A lysine with two glutamates close by marks a polar patch in the largely helical binding site on FlgN, a flagellar biosynthesis protein from Paenibacillus. A 73-residue minibinder was varied against this site, each variant being built on the best design so far, the incumbent. All structures and changes in binding described here were computed by a model, and none was measured.

Target sequence: MSMTGMIEILQQQLNLYERLLVCEEEKKPLILANEVVKLNVLTQKEKLLTAQADELETNRLLMTARHFKELGFRNRSGILSDLIKSVNHPEEKRQLMEMHESLTRVLTRLKQINEENQMLIQQSLDFVNFSISLMVEDPNEDVTYQHPMSTNYGNKRNWYDSRA

Starting binder: SRRALRRLMALFRRILRAIAEIDKDNPRHQEYQVDALQIYNDIAAWYANGGDEERFRDIMARLDALMRKLGLI

Co-folded model of the target and the binder:
């Protein structure tokens, strides 16, 4: 079987992952600058790109399954390196190996940046949670309002405690 | 009013707790985190600008939408 269709899908995947990488690189300065409106827009763009990536991966797996079926195998692995091992045409094998290396490099970089951005967003949320505590629990209003009423109530009667 | 702020923040803290319990490998985890950051900015701006009723209702609708995404309601 010619690998032309597989190489085409892999090229489309590589182009898509490079677009996702650009999006992830653009996120970091937005997170650091608290540009949340722009960050939201970028997150929605990534959601659409991720849906396209899922479609491409499905197509890749179908072509891989078709390839192994034509070789007489069933239920073989969808791993690209296993596909490459089964290819005998030297130029097709070389092109697939180059695509595999490029995809591995981009996906590794994408994972690294995504993990870093995840940590930065979590730090922003931790700061937000702390800021909420300060806004809701202003002690100056509590002090000027009254003495702590709860310190004078040593016991409570509940209807479930009065069942005797 | 301060009572309205306490109500918004109580709901917002439920959202933050729910987001913290989501598996970080969940593909929507970061989306929910960013949604939460936006809602906080809206609450802070609303409170700083005098707490008008129309914006309060908009913020409540956004809190409701995120709580539905998270399965809290």
């Amino acid at each position: 079987m010619s690998m032309t269709g597989m190489i085409e899908i892999l090229q489309q995947q590589l182009n898509l992952y490079e677009r996702l990488l650009v999006c992830e690189e653009e996120k970091k300065p937005l997170i650091l600058a608290n540009e949340v409106v722009k960050l939201n827009v970028l997150t929605q763009k990534e959601k659409l790109l991720t849906a396209q990536a899922d479609e491409l991966e499905t197509n890749r797996l179908l072509m891989t399954a078709r390839h192994f079926k034509e070789l007489g195998f069933r239920n073989r692995s969808g791993i690209l390196s296993d596909l490459i091992k089964s290819v005998n045409h030297p130029e097709e094998k070389r092109q697939l190996m180059e695509m595999h290396e490029s995809l591995t490099r981009v996906l590794t970089r994408l994972k690294q940046i995504n993990e870093e951005n995840q940590m930065l967003i979590q730090q922003s949320l931790d700061f937000v949670n702390f800021s909420i505590s300060l806004m809701v629990e202003d002690p100056n209003e509590d002090v000027t309002y009254q003495h702590p009423m709860s310190t004078n109530y040593g016991n409570k009667r509940n209807w479930y405690d009065s069942r005797a | 009013s301060r009572r309205a702020l306490r109500r918004l923040m109580a709901l917002f803290r439920r959202i933050l707790r729910a987001i913290a319990e989501i598996d970080k490998d969940n593909p929507r985890h970061q989306e929910y985190q960013v949604d939460a950051l936006q809602i906080y900015n809206d609450i802070a701006a609303w409170y700083a600008n005098g707490g008008d009723e129309e914006r309060f209702r908009d913020i409540m609708a956004r809190l409701d939408a995120l709580m539905r995404k998270l399965g809290l309601i």

## Gln30Glu/Tyr40Leu

The Gln30Glu/Tyr40Leu variant's predicted affinity for the target increased. On the binder's second helix, Glu30 replaced a hydrogen bond to target Lys27 with a salt bridge and hydrogen-bonded to target Asn114, but lay near the like charges of target Glu24 and Glu46. Leu40 kept the tyrosine's contacts with target Val128 and Ile132 and added Leu125 and Asn129, perhaps fitting this mostly nonpolar stretch better. Both substitutions were carried forward, their separate effects unknown.

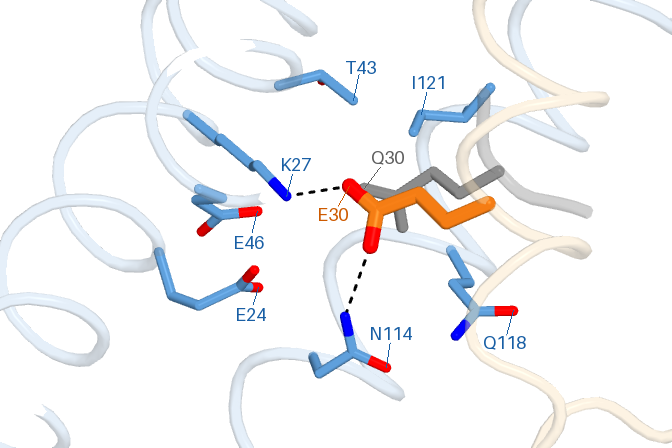
Gln30Glu, with the old side chain gray, the new one orange, and target residues including Glu24, Lys27 and Glu46 blue. Only one of the repeated predictions is pictured each time, with dashes for its possible hydrogen bonds; a bond that most other predictions lack is treated as absent in the text.

## Arg2Ile/Leu5Phe

Given Arg2Ile/Leu5Phe, modelled binding dropped sharply. On the binder's first helix, Ile2 gave up a salt bridge to target Glu141, while Phe5 met target Ile132 and Val136 as leucine had. Binder Gln33 also lost target Gln122 and Leu125, so the disturbance may have spread along the interface.

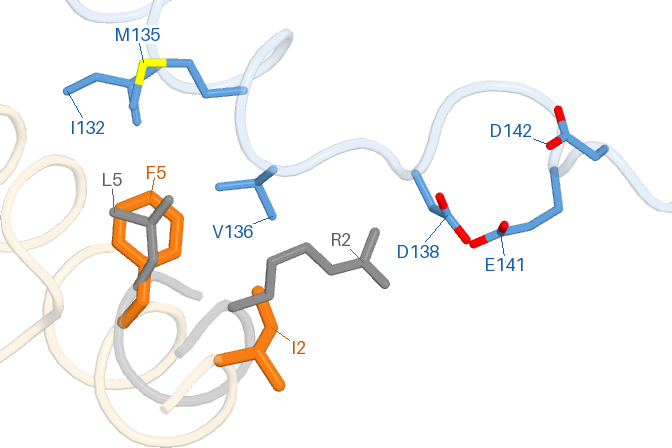
Arg2Ile/Leu5Phe with target Ile132, Val136 and Glu141.

## His29Tyr/Leu37Ile

Under His29Tyr/Leu37Ile, computed affinity went down steeply. Tyr29 rested against target Gln118 without histidine's hydrogen bond. Ile37, midway along the second helix, kept target Val36 and Leu125 but traded Ser124 for Ile121. The missing bond or isoleucine's branching near the backbone could have been responsible.

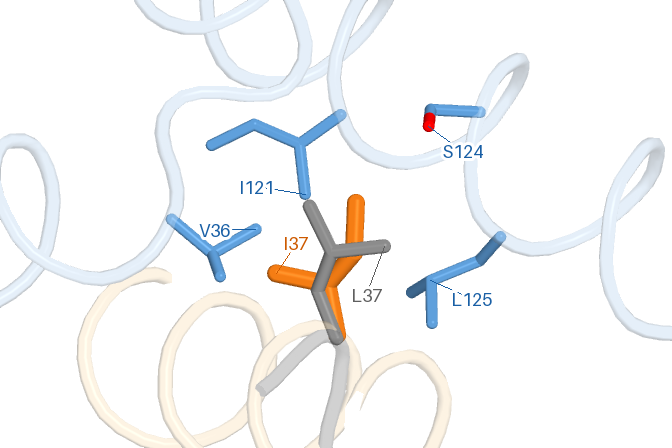
Leu37Ile with target Val36, Ile121, Ser124 and Leu125.

## Leu40Pro/Ala44Phe

Leu40Pro/Ala44Phe was predicted as probably looser than the incumbent. Pro40 lost target Leu125 and Asn129, and Phe44 lay against target Met135 where alanine had touched Ile132. Proline lacks a backbone amide hydrogen and may also have unsettled the second helix.

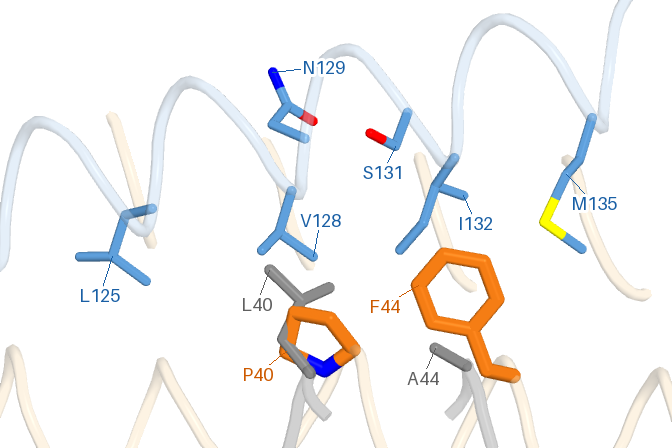
Leu40Pro/Ala44Phe with target Leu125, Asn129, Ile132 and Met135.

## Met9Ile/His29Asn

The Met9Ile/His29Asn variant's predicted affinity decreased greatly. Ile9 still touched target Ile132, and Asn29 preserved the hydrogen bond to target Gln118. Binder Lys24 lost its backbone hydrogen bond to that glutamine, but the contacts hardly explained so large a fall.

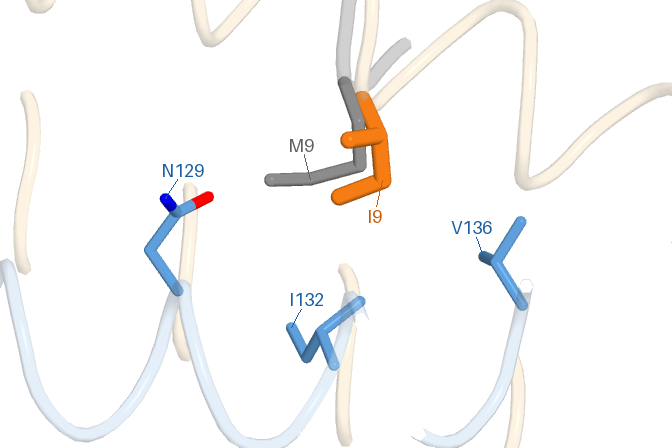
Met9Ile with target Asn129, Ile132 and Val136.

## Leu37Phe/Asn41Ser

With Leu37Phe/Asn41Ser, computed binding dropped. Phe37 kept leucine's partners and also reached target Asn34, while the shorter Ser41 lost asparagine's hydrogen bond to that residue. Either crowding by the ring or the lost bond was a plausible cause.

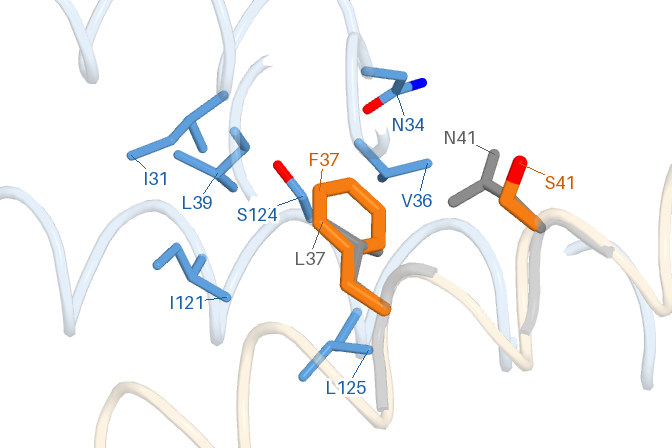
Leu37Phe/Asn41Ser with target Asn34, Val36, Ser124 and Leu125.

## Arg2Leu/Val34Ile

Under Arg2Leu/Val34Ile, expected affinity held steady, and the incumbent stayed. Leu2 exchanged the salt bridge with target Glu141 for contact with Val136. Ile34 kept target Leu39 and swapped Asn40 for Ile121. The salt bridge thus seemed dispensable, unless the new contacts made up for it.

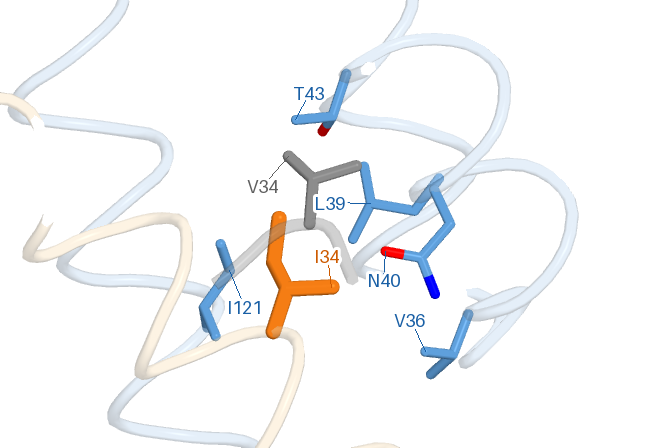
Val34Ile with target Leu39, Asn40 and Ile121.

## Phe12Trp/Ala44Asp

In predicted binding, Phe12Trp/Ala44Asp was probably indistinguishable from the incumbent, which was retained. Trp12 reached target Leu125 and Asn129, where phenylalanine had only grazed the former, but binder Leu16 lost that same leucine, possibly cancelling any gain. Asp44 met target Ile132 as alanine had.

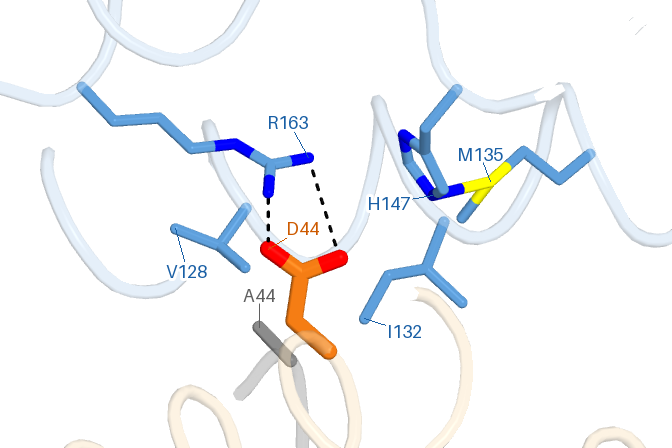
Ala44Asp with target Val128, Ile132 and Met135.

## Lys24Arg/Glu30Gln

The Lys24Arg/Glu30Gln variant's modelled affinity increased. In the binder's loop, Arg24 kept the backbone hydrogen bond to target Gln118, added one to Asn114 and touched Thr151. The restored Gln30 gave up the salt bridge and hydrogen-bonded to target Glu24, Lys27 and Asn114. A neutral amide both donates and accepts hydrogen bonds, which may suit this patch of mixed charge, though neither substitution was tested alone. This variant became the incumbent.

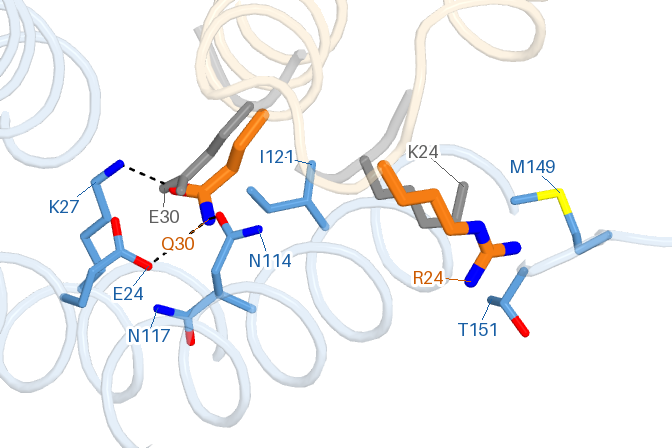
Lys24Arg/Glu30Gln, with the old binder laid onto the new pose, beside target Glu24, Lys27, Asn114 and Thr151.

## Leu5Met/Arg13Leu

Given Leu5Met/Arg13Leu, predicted binding stayed level, and neither was kept. Met5 covered target Ile132 and Val136 like the similarly nonpolar leucine. Binder Arg13 had no stable partner and Leu13 only brushed target Asn129, so little changed at the interface.

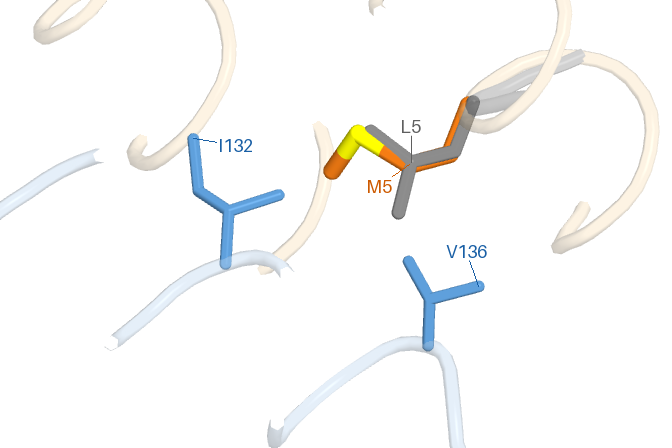
Leu5Met with target Ile132 and Val136.

## Leu37Gln/Tyr47Leu

Under Leu37Gln/Tyr47Leu, computed affinity went down. Gln37 hydrogen-bonded to target Ser124 but lost Ile121, and Leu47 scarcely reached target Met135, on which tyrosine had rested. One hydrogen bond may not have repaid the cost of placing an amide among nonpolar side chains.

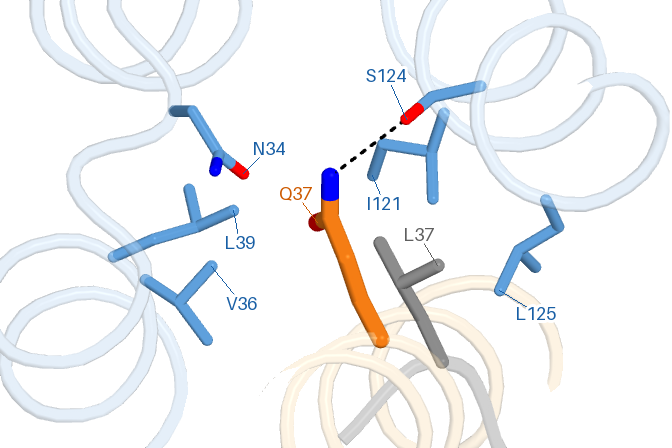
Leu37Gln with target Val36, Ile121, Ser124 and Leu125.

## Leu16Asp/Gln33Glu

The model flagged Leu16Asp/Gln33Glu as probably looser than the incumbent. Asp16 lost contact with target Leu125. Glu33 picked up that leucine but let go of target Ile121 and Gln118, including a hydrogen bond to the latter's backbone. Carboxylates cannot donate such bonds and are costly to strip of water, which may explain the decline.

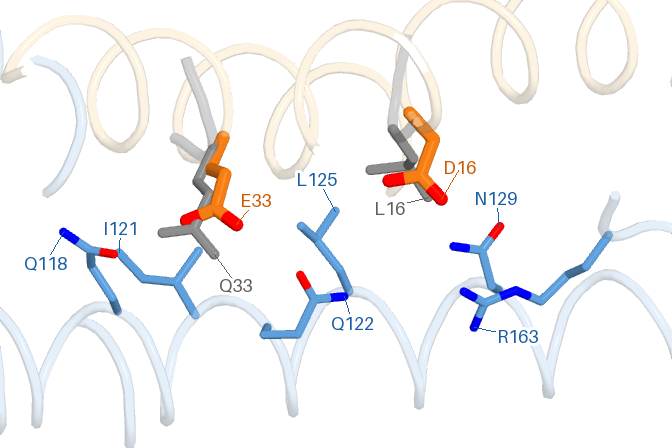
Leu16Asp/Gln33Glu with target Gln118, Ile121, Leu125 and Asn129.

## Leu5Arg/Ala44Leu

The Leu5Arg/Ala44Leu variant's predicted affinity was maintained, leaving the incumbent in place. Arg5 lost target Ile132 and Val136, whereas Leu44 extended alanine's contact with target Ile132 to Val128 and Ser131. The effects may have offset each other, or both may have been small.

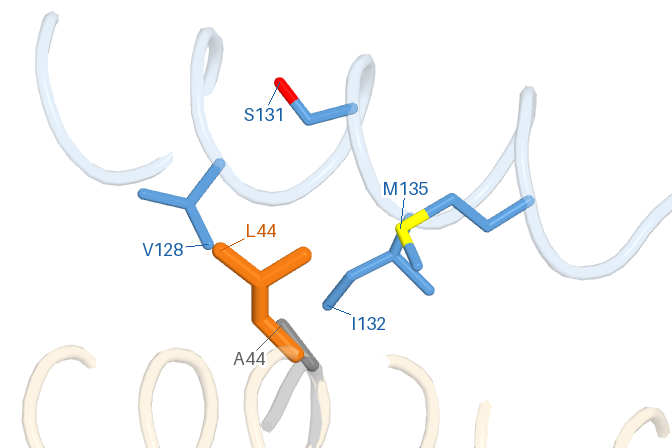
Ala44Leu with target Val128, Ser131 and Ile132.

## Met9Ile/Gln30Asp

With Met9Ile/Gln30Asp, modelled binding dropped far below the incumbent's. Asp30 formed a salt bridge with target Lys27 but lost Ile121 and brought negative charge near target Glu24 and Glu46, and the binder shifted position. Ile9 still met target Ile132, yet it had also featured in an earlier steep fall, so the aspartate could not take all the blame with certainty.

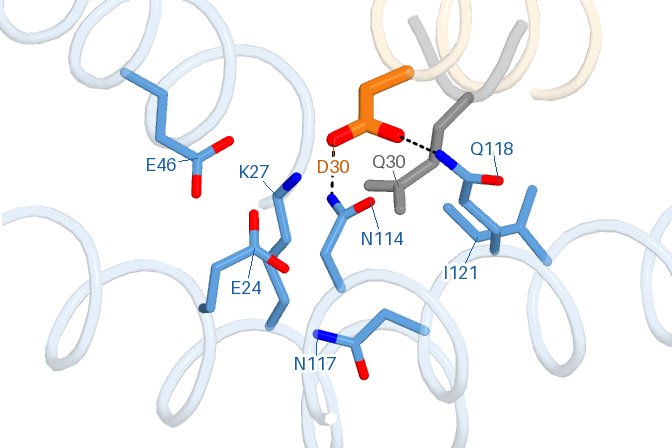
Gln30Asp with target Glu24, Lys27, Glu46 and Ile121.

## Asp25Tyr/Leu40Trp

Under Asp25Tyr/Leu40Trp, expected affinity went down. In the loop, Tyr25 forfeited aspartate's salt bridge to target Lys111, hydrogen bond to Asn158 and contact with Tyr160. Trp40 reached target Met135 but left Leu125 and Asn129, and the binder's placement changed. Lost loop contacts and the bulky indole could each have contributed.

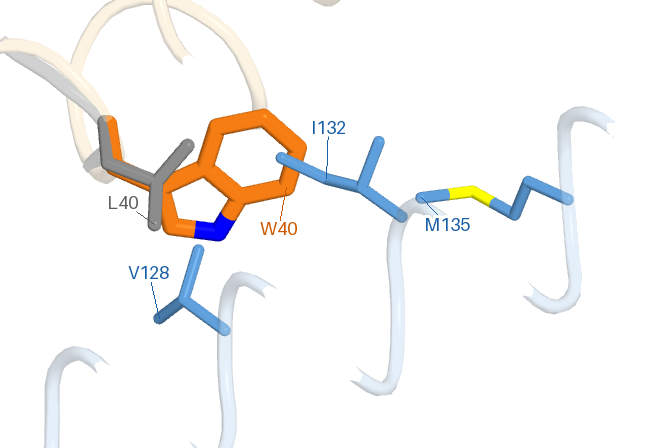
Leu40Trp, with the old binder laid onto the new pose, beside target Val128, Ile132 and Met135.

## Arg13Ile/Gln30Met

Arg13Ile/Gln30Met came out in the prediction as probably looser than the incumbent. Binder position 13 had no lasting contact before or after. Met30 lay against target Lys27, Asn114, Asn117, Gln118 and Ile121 without any of glutamine's hydrogen bonds, suggesting that filling this polar patch was not enough.

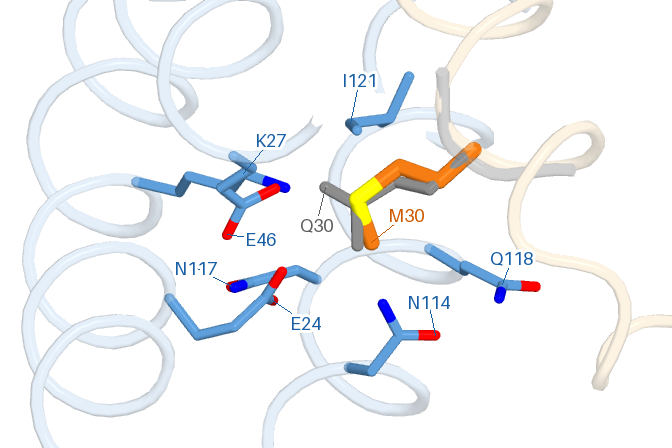
Gln30Met with target Glu24, Lys27, Asn114 and Asn117.

## Phe12Leu/Tyr47Arg

The Phe12Leu/Tyr47Arg variant's computed affinity was maintained, and the incumbent stood. Leu12 lost a marginal contact with target Leu125, and Arg47 only skimmed tyrosine's partner, target Met135. Neither aromatic ring appeared essential.

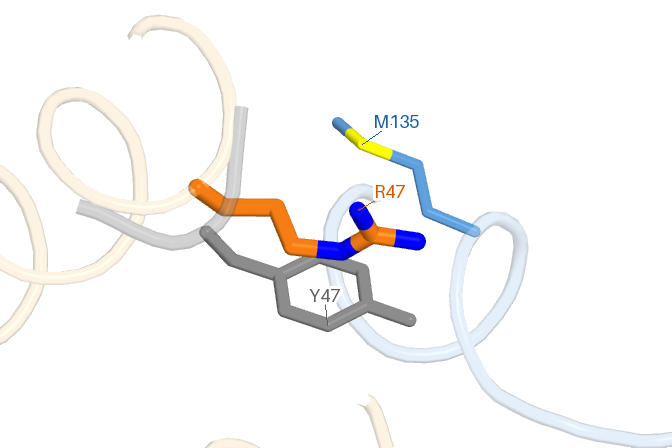
Tyr47Arg with target Met135.

## Arg2Thr/Leu37Ala

Given Arg2Thr/Leu37Ala, predicted binding dropped. Thr2 retained little of arginine's contact with target Val136. Ala37 touched only target Val36, losing Ile121, Ser124 and Leu125. Since binder position 2 had tolerated leucine, the space left empty at position 37 was the likelier cause.

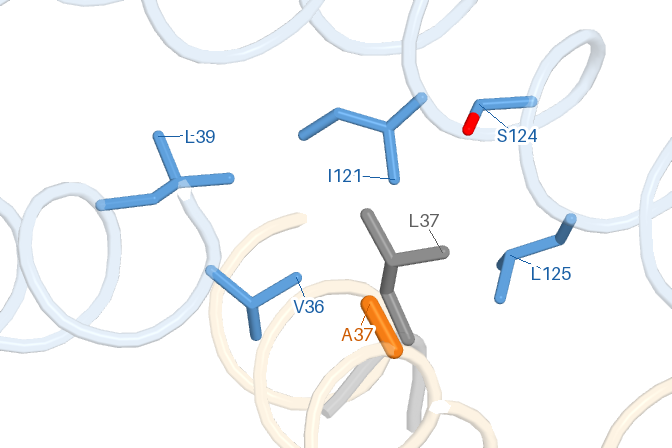
Leu37Ala with target Val36, Ile121, Ser124 and Leu125.

## The resulting design

The best design was the one produced by Lys24Arg/Glu30Gln. With position 30 back to glutamine, it differed from the start only by Lys24Arg/Tyr40Leu. It was predicted to bind far better than the start, with a confidently modelled interface.

Final binder: SRRALRRLMALFRRILRAIAEIDRDNPRHQEYQVDALQILNDIAAWYANGGDEERFRDIMARLDALMRKLGLI

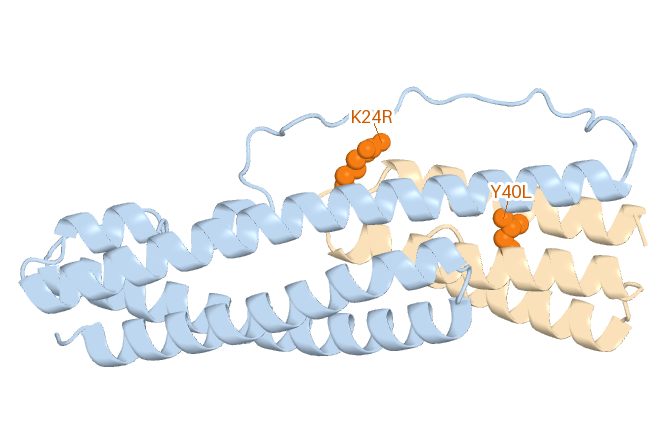
The final complex, with the target pale blue, the binder pale orange and the Lys24Arg/Tyr40Leu side chains as orange spheres.

## What the predictions favored

The binder's second helix carried most of the interface, although paired substitutions make each position's role an inference. The predictions favored leucine at binder position 37, against target Val36, Ile121, Ser124 and Leu125, and at position 40, against target Leu125, Val128, Asn129 and Ile132. They favored neutral glutamine at binder position 30, bonding to target Glu24, Lys27 and Asn114, and at position 33, beside target Gln118. Arg24 and Asp25 were preferred in the binder's loop, and its Met9, Leu16, His29 and Asn41 seemed worth keeping.

Binder positions 2, 5, 12, 13, 34, 44 and 47 each accepted some change without predicted gain. The predictions argued against isoleucine, phenylalanine, glutamine or alanine at 37, proline or tryptophan at 40, isoleucine at 9, methionine or aspartate at 30, and acidic side chains at 16 and 33.